# Shaping an antibody against a YpoC family protein

A glutamate in one loop of the target, a YpoC family protein from Metasolibacillus, sits among aromatic side chains from both chains of the starting antibody Fv. Nothing here is measured in a lab: the structures and the effect of each substitution all come from computer prediction.

Target sequence: MIAVNKQLISQQAVDEWYVNWNALREQIHAAHEARNGQAEPFMHQGIEHFLQFLMIASEVEGYDTQASYELLPLNGGERLAFIRANPAQYASYRQLDELYKETKKRCARLRLQI

Starting antibody: VH: QVQLVQSGAEVKKPGASVKVSCKASGYSFTGISLHWVRQAPGQGLEYMGWIFSVSGKTNYAQKFQGRVTMTRDTSISTVYMEVRRLRSDDTAVYYCATLYTSNPVWGQGTLVTVSS VL: DIVMTQSPSSLSASVGDRVTITCRASQNIEDFLHWYQHEPGKAPKLLIYAAKYLQGGVTSRFSGSGSGTDFTLTISTLQPEDFATYYCLQPLKSPFTFGGGTKVDIK

Numbering is sequential along each chain and follows no antibody scheme. The glutamate is target E61, surrounded by heavy-chain S33, H35, W50 and F52 and light-chain F96. On the target's helices, CDR-H3 meets E48 and Q52, while the light chain reaches E40, H44 and R84. Each variant is made from, and compared with, the working design, meaning the best one so far.

## 1. Heavy-chain S55A

What happens when this CDR-H2 serine becomes alanine? The variant is a poorer predicted binder. Serine hydrogen-bonds to target E59, whereas alanine has no hydroxyl and only grazes target Q7 and L8. The antibody shifts, and heavy-chain S33 loses its hydrogen bond to target E61, so the serine may help position the loop.

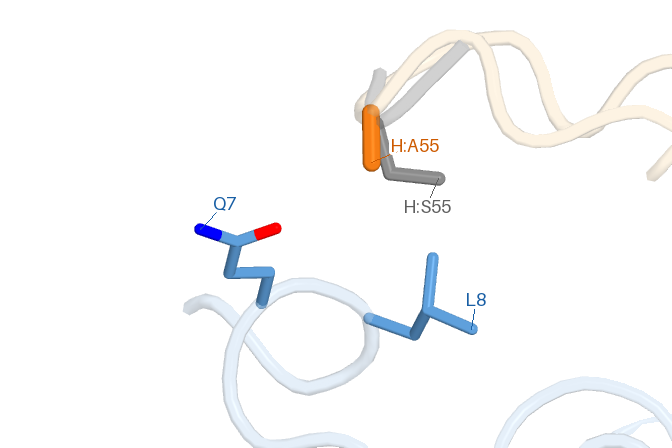
Heavy-chain S55A is shown with the old binder laid onto the new pose, the old side chain gray, the new one orange, and target Q7 and L8 blue. Throughout, dashed lines are the polar contacts of just the one model drawn; the discussion ignores those that don't recur across predictions.

## 2. Heavy-chain G31S

What does a serine in place of this CDR-H1 glycine do? The modelled interaction gets stronger, and G31S enters the working design. Both residues merely brush target I56, so the local contacts do not explain the gain. Elsewhere, heavy-chain F52 now reaches target M55, perhaps because a less flexible CDR-H1 adjusts the fit.

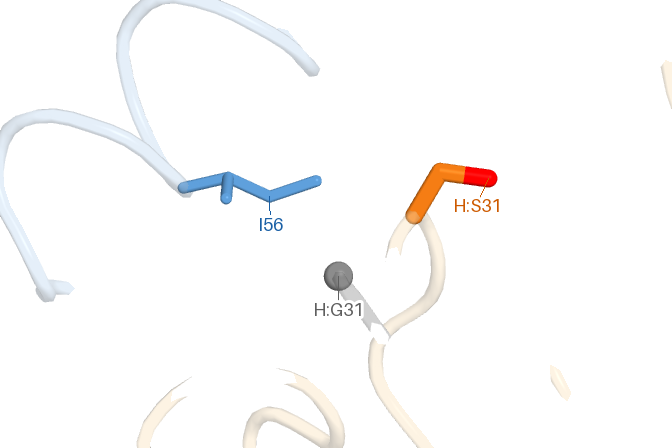
Heavy-chain G31S is shown beside target I56.

## 3. Heavy-chain Y100F

How does the antibody fare without this CDR-H3 tyrosine's hydroxyl? It is a much poorer predicted binder. Tyrosine rests against target E48 and Q52. Phenylalanine keeps Q52 but trades E48 for the hydrophobic L51 and M55, while heavy-chain S33 and H35 lose target E61. The hydroxyl plausibly keeps the ring on the polar part of the helix.

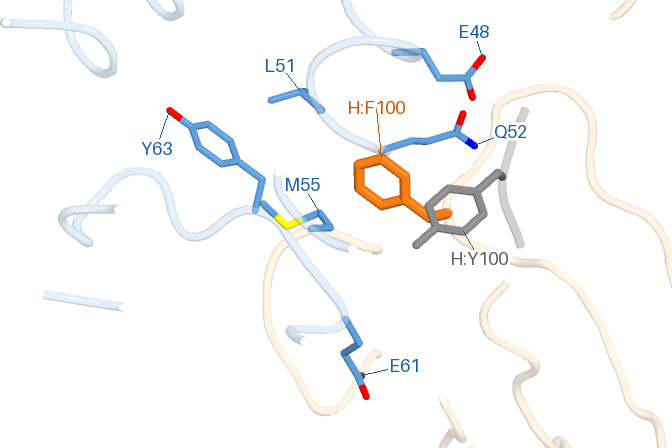
Heavy-chain Y100F is shown with target E48, L51, Q52 and M55, the old binder laid onto the new pose.

## 4. Heavy-chain F52D

What if aspartate replaces this CDR-H2 phenylalanine? The modelled interaction gets far weaker. The ring lies across target M55, I56, E59, V60 and E61, but the variant cannot be placed reliably, so its contacts are unknown. A negative charge probably suits neither the hydrophobic side chains nor the glutamates.

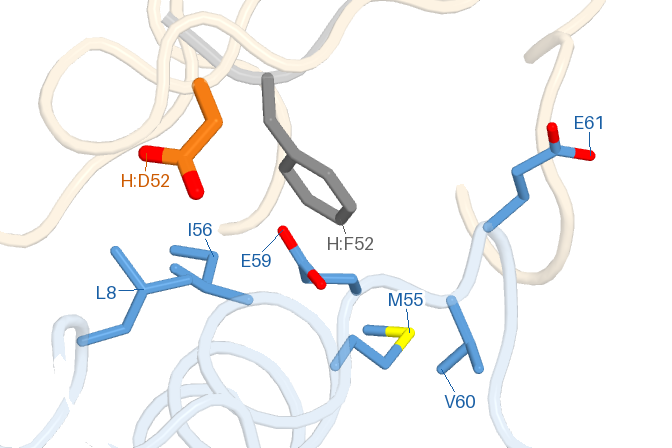
Heavy-chain F52D is shown among target M55, I56, E59, V60 and E61.

## 5. Heavy-chain partner unchanged: light-chain K93S

What follows from shortening this CDR-L3 lysine to serine? The result is a much poorer predicted binder. Lysine has no consistent target contact at this stage, and serine only skims target G62. Heavy-chain F52 loses target M55, but these small changes do not account for so large an effect.

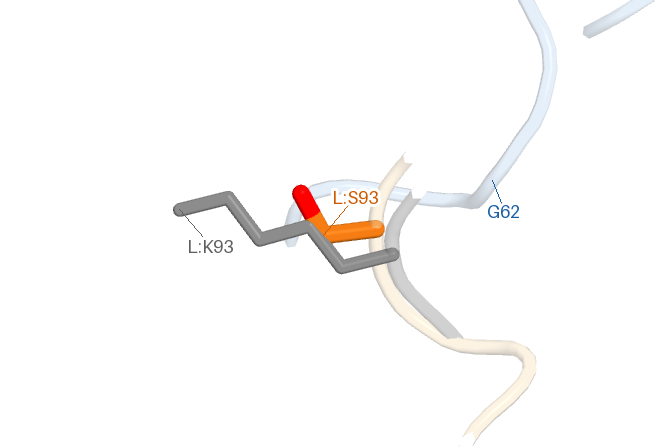
Light-chain K93S is shown near target G62.

## 6. Light-chain L92Q

How does glutamine compare with leucine in CDR-L3? It gives a better predicted binder, and L92Q is carried forward. Either residue makes the same backbone-to-backbone hydrogen bond with target Y63, so the benefit may be indirect. Light-chain S94 gains a hydrogen bond to the backbone of target E61, although heavy-chain K57 loses one to the backbone of target E59.

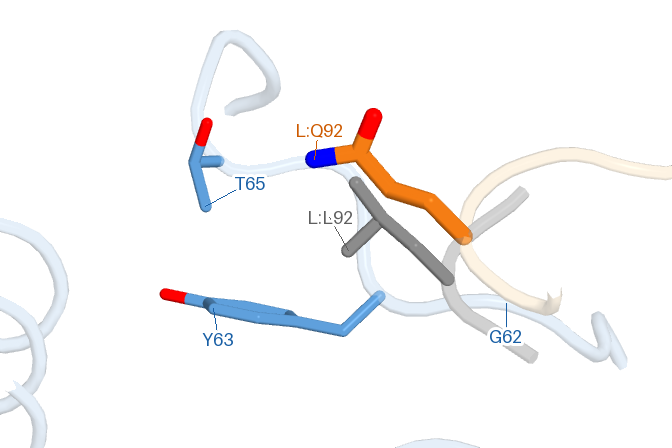
Light-chain L92Q is shown with target G62, Y63 and T65.

## 7. Light-chain F96N

What happens when this CDR-L3 ring gives way to a small amide? The modelled interaction becomes much weaker. Phenylalanine lies against target E61 and G62, where glycine leaves the backbone accessible to a flat ring. With asparagine, no dependable arrangement emerges, and the loss of that supporting surface is a likely reason.

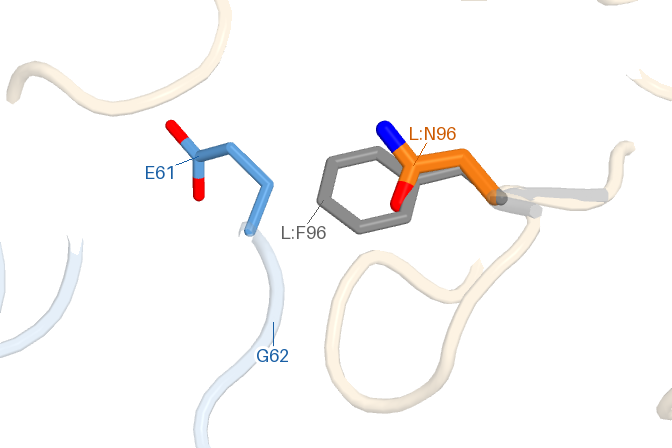
Light-chain F96N is laid onto the earlier design's pose beside target E61 and G62.

## 8. Heavy-chain T101N

What comes of exchanging one polar residue for another in CDR-H3? This variant is a far poorer predicted binder. Threonine hydrogen-bonds to target E48 through both backbone and side chain, whereas asparagine simply leans on it. New hydrogen bonds from heavy-chain S55 and K57 to target E59 apparently cannot compensate.

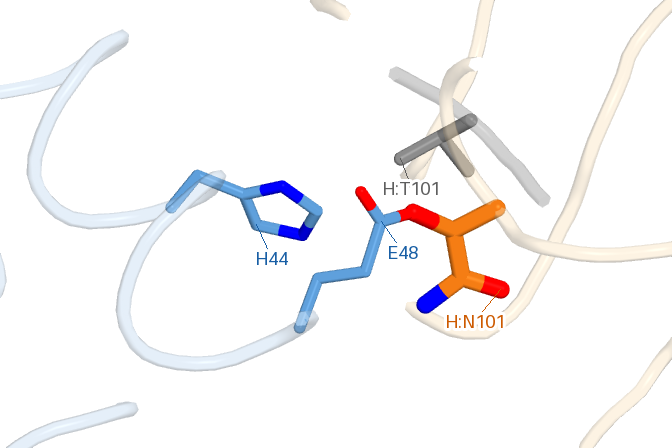
Heavy-chain T101N is shown with target H44 and E48.

## 9. Heavy-chain F52I

How does isoleucine do in place of the CDR-H2 phenylalanine? The modelled interaction gets stronger, and F52I joins the working design. Isoleucine keeps target I56, E59 and V60 while giving up M55 and E61. Meanwhile, heavy-chain S55 gains a hydrogen bond to target E59, and heavy-chain K57 settles against the same glutamate. Together with F52D, this suggests that the position needs hydrophobicity, and that a smaller side chain lets its neighbours approach.

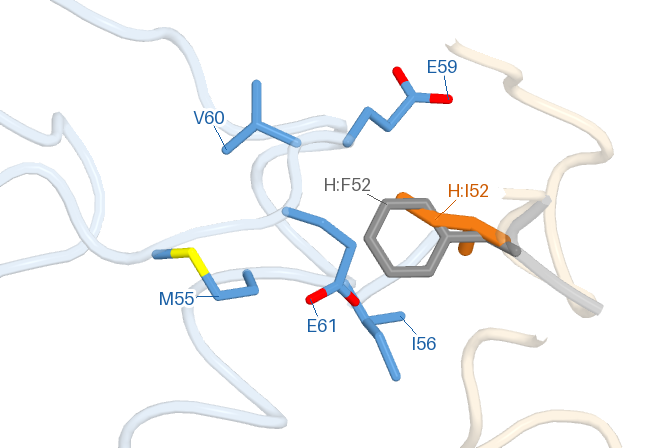
Heavy-chain F52I is shown among target M55, I56, E59, V60 and E61.

## 10. Heavy-chain Y100F

What does removing the tyrosine hydroxyl do in the updated working design? It again makes a much poorer predicted binder. The ring keeps target Q52 but loses E48, and heavy-chain S33 releases target E61. Seeing these losses in both backgrounds supports the idea that the hydroxyl helps align the heavy chain.

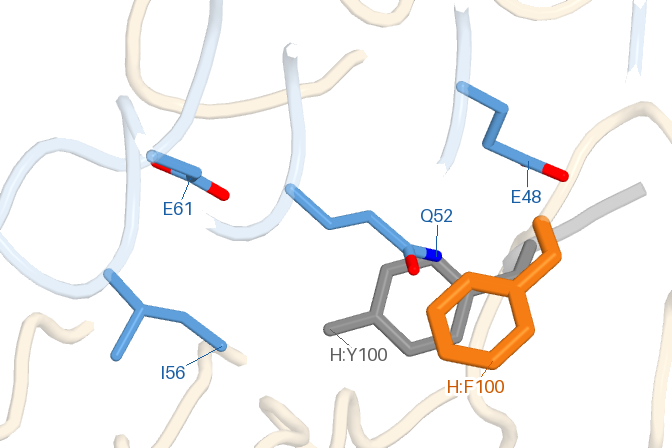
Heavy-chain Y100F is shown with target E48, Q52, I56 and E61.

## 11. Heavy-chain K57Y

What if this CDR-H2 lysine becomes tyrosine? The modelled interaction gets weaker. Both residues touch target E59, but only lysine offers a complementary charge, which may matter along this acidic loop. Target E61 also changes partners, leaving heavy-chain S33 for heavy-chain Y47, and heavy-chain I52 loses target V60.

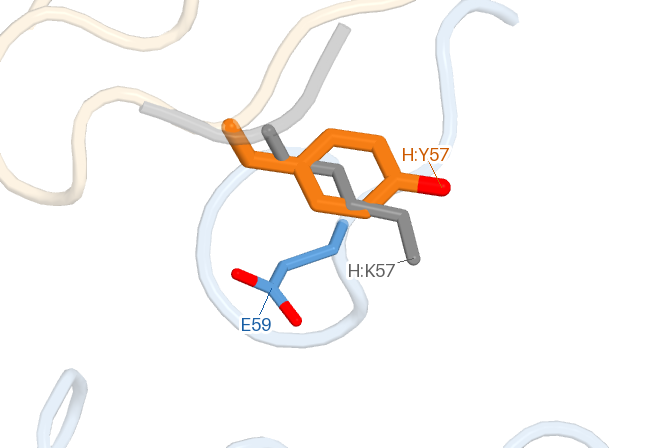
Heavy-chain K57Y is shown beside target E59.

## 12. Light-chain D31I

What is the effect of replacing this CDR-L1 aspartate with isoleucine? The antibody becomes a far poorer predicted binder. Aspartate forms a salt bridge with target R84, which the uncharged isoleucine hardly reaches. Neighbouring light-chain F32 also loses target Y63 and T65, so the charge pair probably anchors this stretch of CDR-L1.

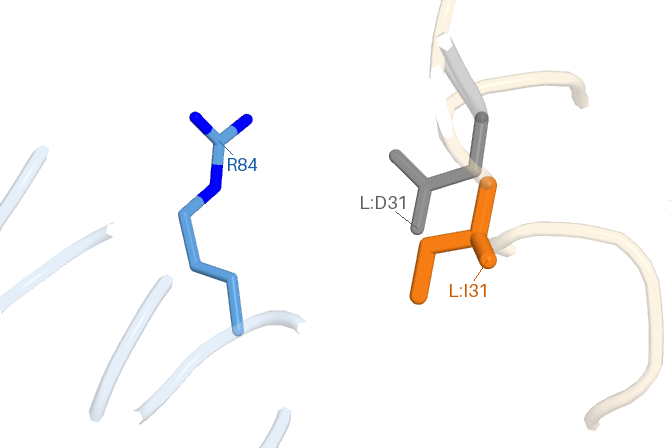
Light-chain D31I is shown beside target R84.

## 13. Heavy-chain V54I

What does an extra carbon do at this CDR-H2 position? The modelled interaction is about the same, and the working design keeps valine. Both side chains rest on target L8 and the other contacts hold, suggesting room for either branched hydrophobic residue.

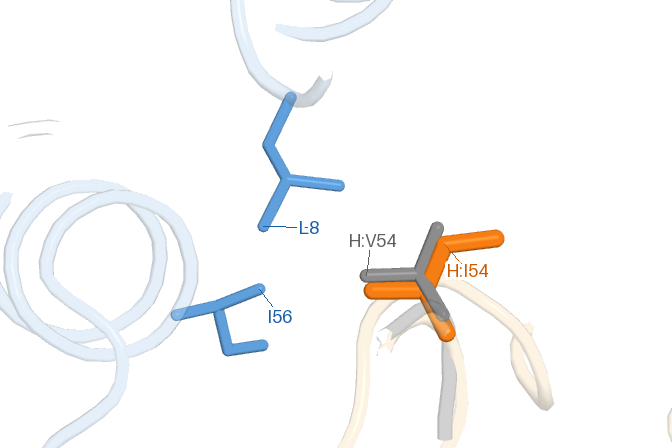
Heavy-chain V54I is shown with target L8 and I56.

## 14. Light-chain Q92L

What happens if this CDR-L3 position returns to leucine? The modelled interaction gets much weaker. Glutamine now only brushes target G62, Y63 and T65, and leucine does likewise while also grazing D64, so direct contacts explain little. The cost may arise farther away, where heavy-chain S31 and S33 lose their hydrogen bonds to target Q52 and E61, respectively.

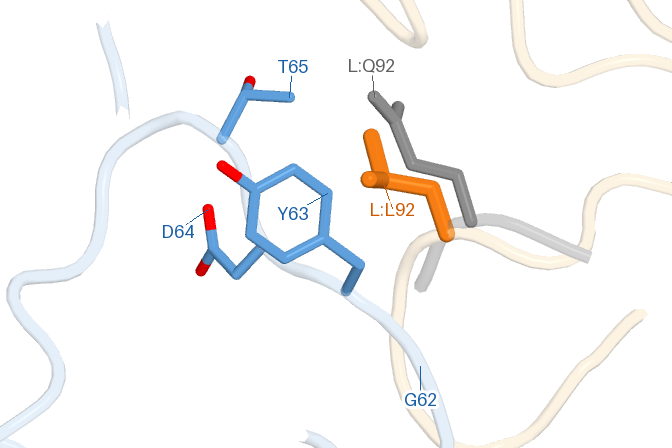
Light-chain Q92L is shown with target G62, Y63, D64 and T65.

## 15. Heavy-chain S55T

How does threonine compare with serine in CDR-H2? It yields a poorer predicted binder. Although it has a hydroxyl, threonine lies against target L8 and gives up the hydrogen bond to target E59. Target E61 switches its hydrogen bonding from heavy-chain S33 to heavy-chain Y47 and W50. Alanine also loses the E59 bond, so the position seems to need both a hydroxyl and small size.

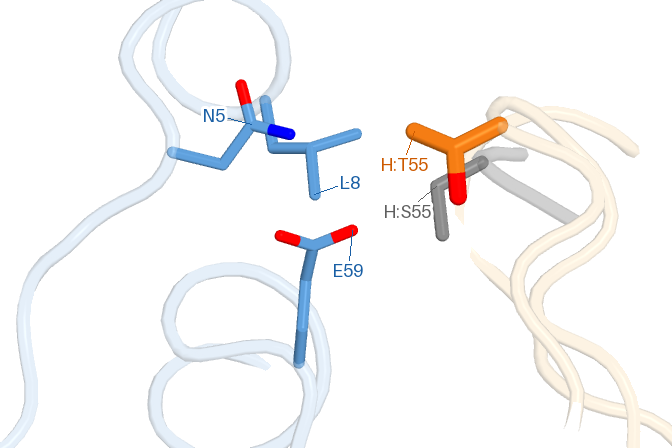
Heavy-chain S55T is shown with target N5, L8 and E59.

## 16. Heavy-chain T101K

What does a positive charge do at this CDR-H3 position? The modelled interaction gets far weaker. Lysine might seem a natural partner for target E48, but it hydrogen-bonds to target Q52 instead, and threonine's backbone and side-chain bonds to E48 disappear. As with asparagine, the likely problem is losing the close fit of a short hydroxyl-bearing residue.

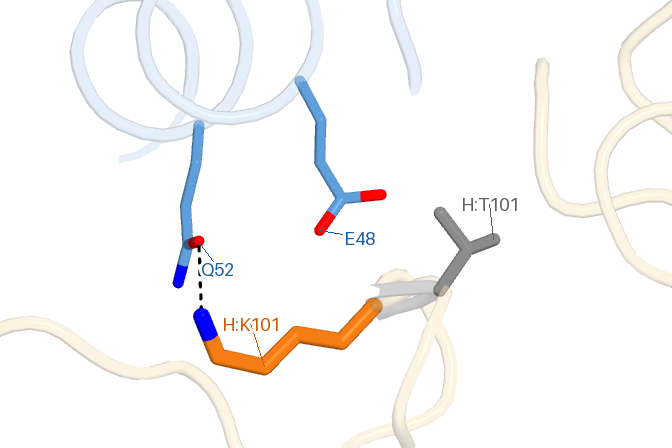
Heavy-chain T101K is shown with target E48 and Q52.

## 17. Light-chain Y53T

What if threonine replaces this CDR-L2 tyrosine? The variant is a poorer predicted binder. Both residues contact target H44, though threonine presumably covers the histidine ring less well. The effect may also be indirect, since heavy-chain S31 loses its bond to target Q52 and target E61 leaves heavy-chain S33 for other partners.

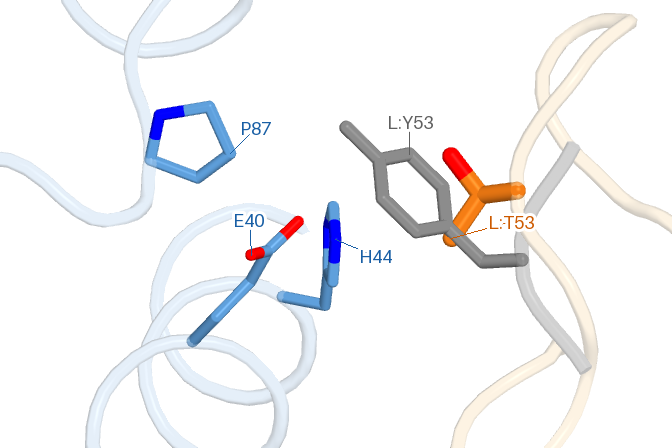
Light-chain Y53T is shown with target E40, H44 and P87.

## The resulting design and its lessons

The best design overall carries heavy-chain G31S+F52I and light-chain L92Q. It is a far better predicted binder than the start, and its interface is modelled with confidence.

Final antibody: VH: QVQLVQSGAEVKKPGASVKVSCKASGYSFTSISLHWVRQAPGQGLEYMGWIISVSGKTNYAQKFQGRVTMTRDTSISTVYMEVRRLRSDDTAVYYCATLYTSNPVWGQGTLVTVSS VL: DIVMTQSPSSLSASVGDRVTITCRASQNIEDFLHWYQHEPGKAPKLLIYAAKYLQGGVTSRFSGSGSGTDFTLTISTLQPEDFATYYCLQPQKSPFTFGGGTKVDIK

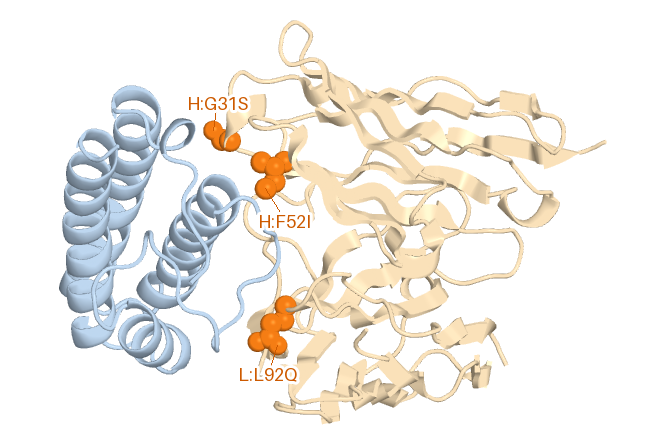
The whole final complex is shown with the target pale blue, the binder pale orange, and the side chains that differ from the start as orange spheres.

Around target E61, the predictions favor a hydrogen bond from heavy-chain S33 and aromatic support from heavy-chain W50 and light-chain F96. Many poorer variants lose that serine bond, and new partners for E61 do not appear to make up for it. Nearby, the preferred residues are a compact hydrophobic isoleucine at heavy-chain 52, against target I56 and V60, and heavy-chain S55 and K57 beside target E59.

On the helices, the predictions favor heavy-chain Y100 and T101, each with its hydroxyl, at target E48, along with acidic light-chain D31 at target R84 and aromatic light-chain Y53 at target H44. They also favor heavy-chain S31 and light-chain Q92 and K93, for less certain reasons. In the final model, the S31 backbone bonds to target Q52 and K93 forms a salt bridge with target D64.

The predictions argue against putting negative charge at heavy-chain 52, replacing the light-chain rings at 53 and 96 with small polar residues, or breaking the salt bridge to target R84. They also counsel caution with conservative substitutions at heavy-chain 55, 100 and 101, where exact shape seems to matter as much as polarity.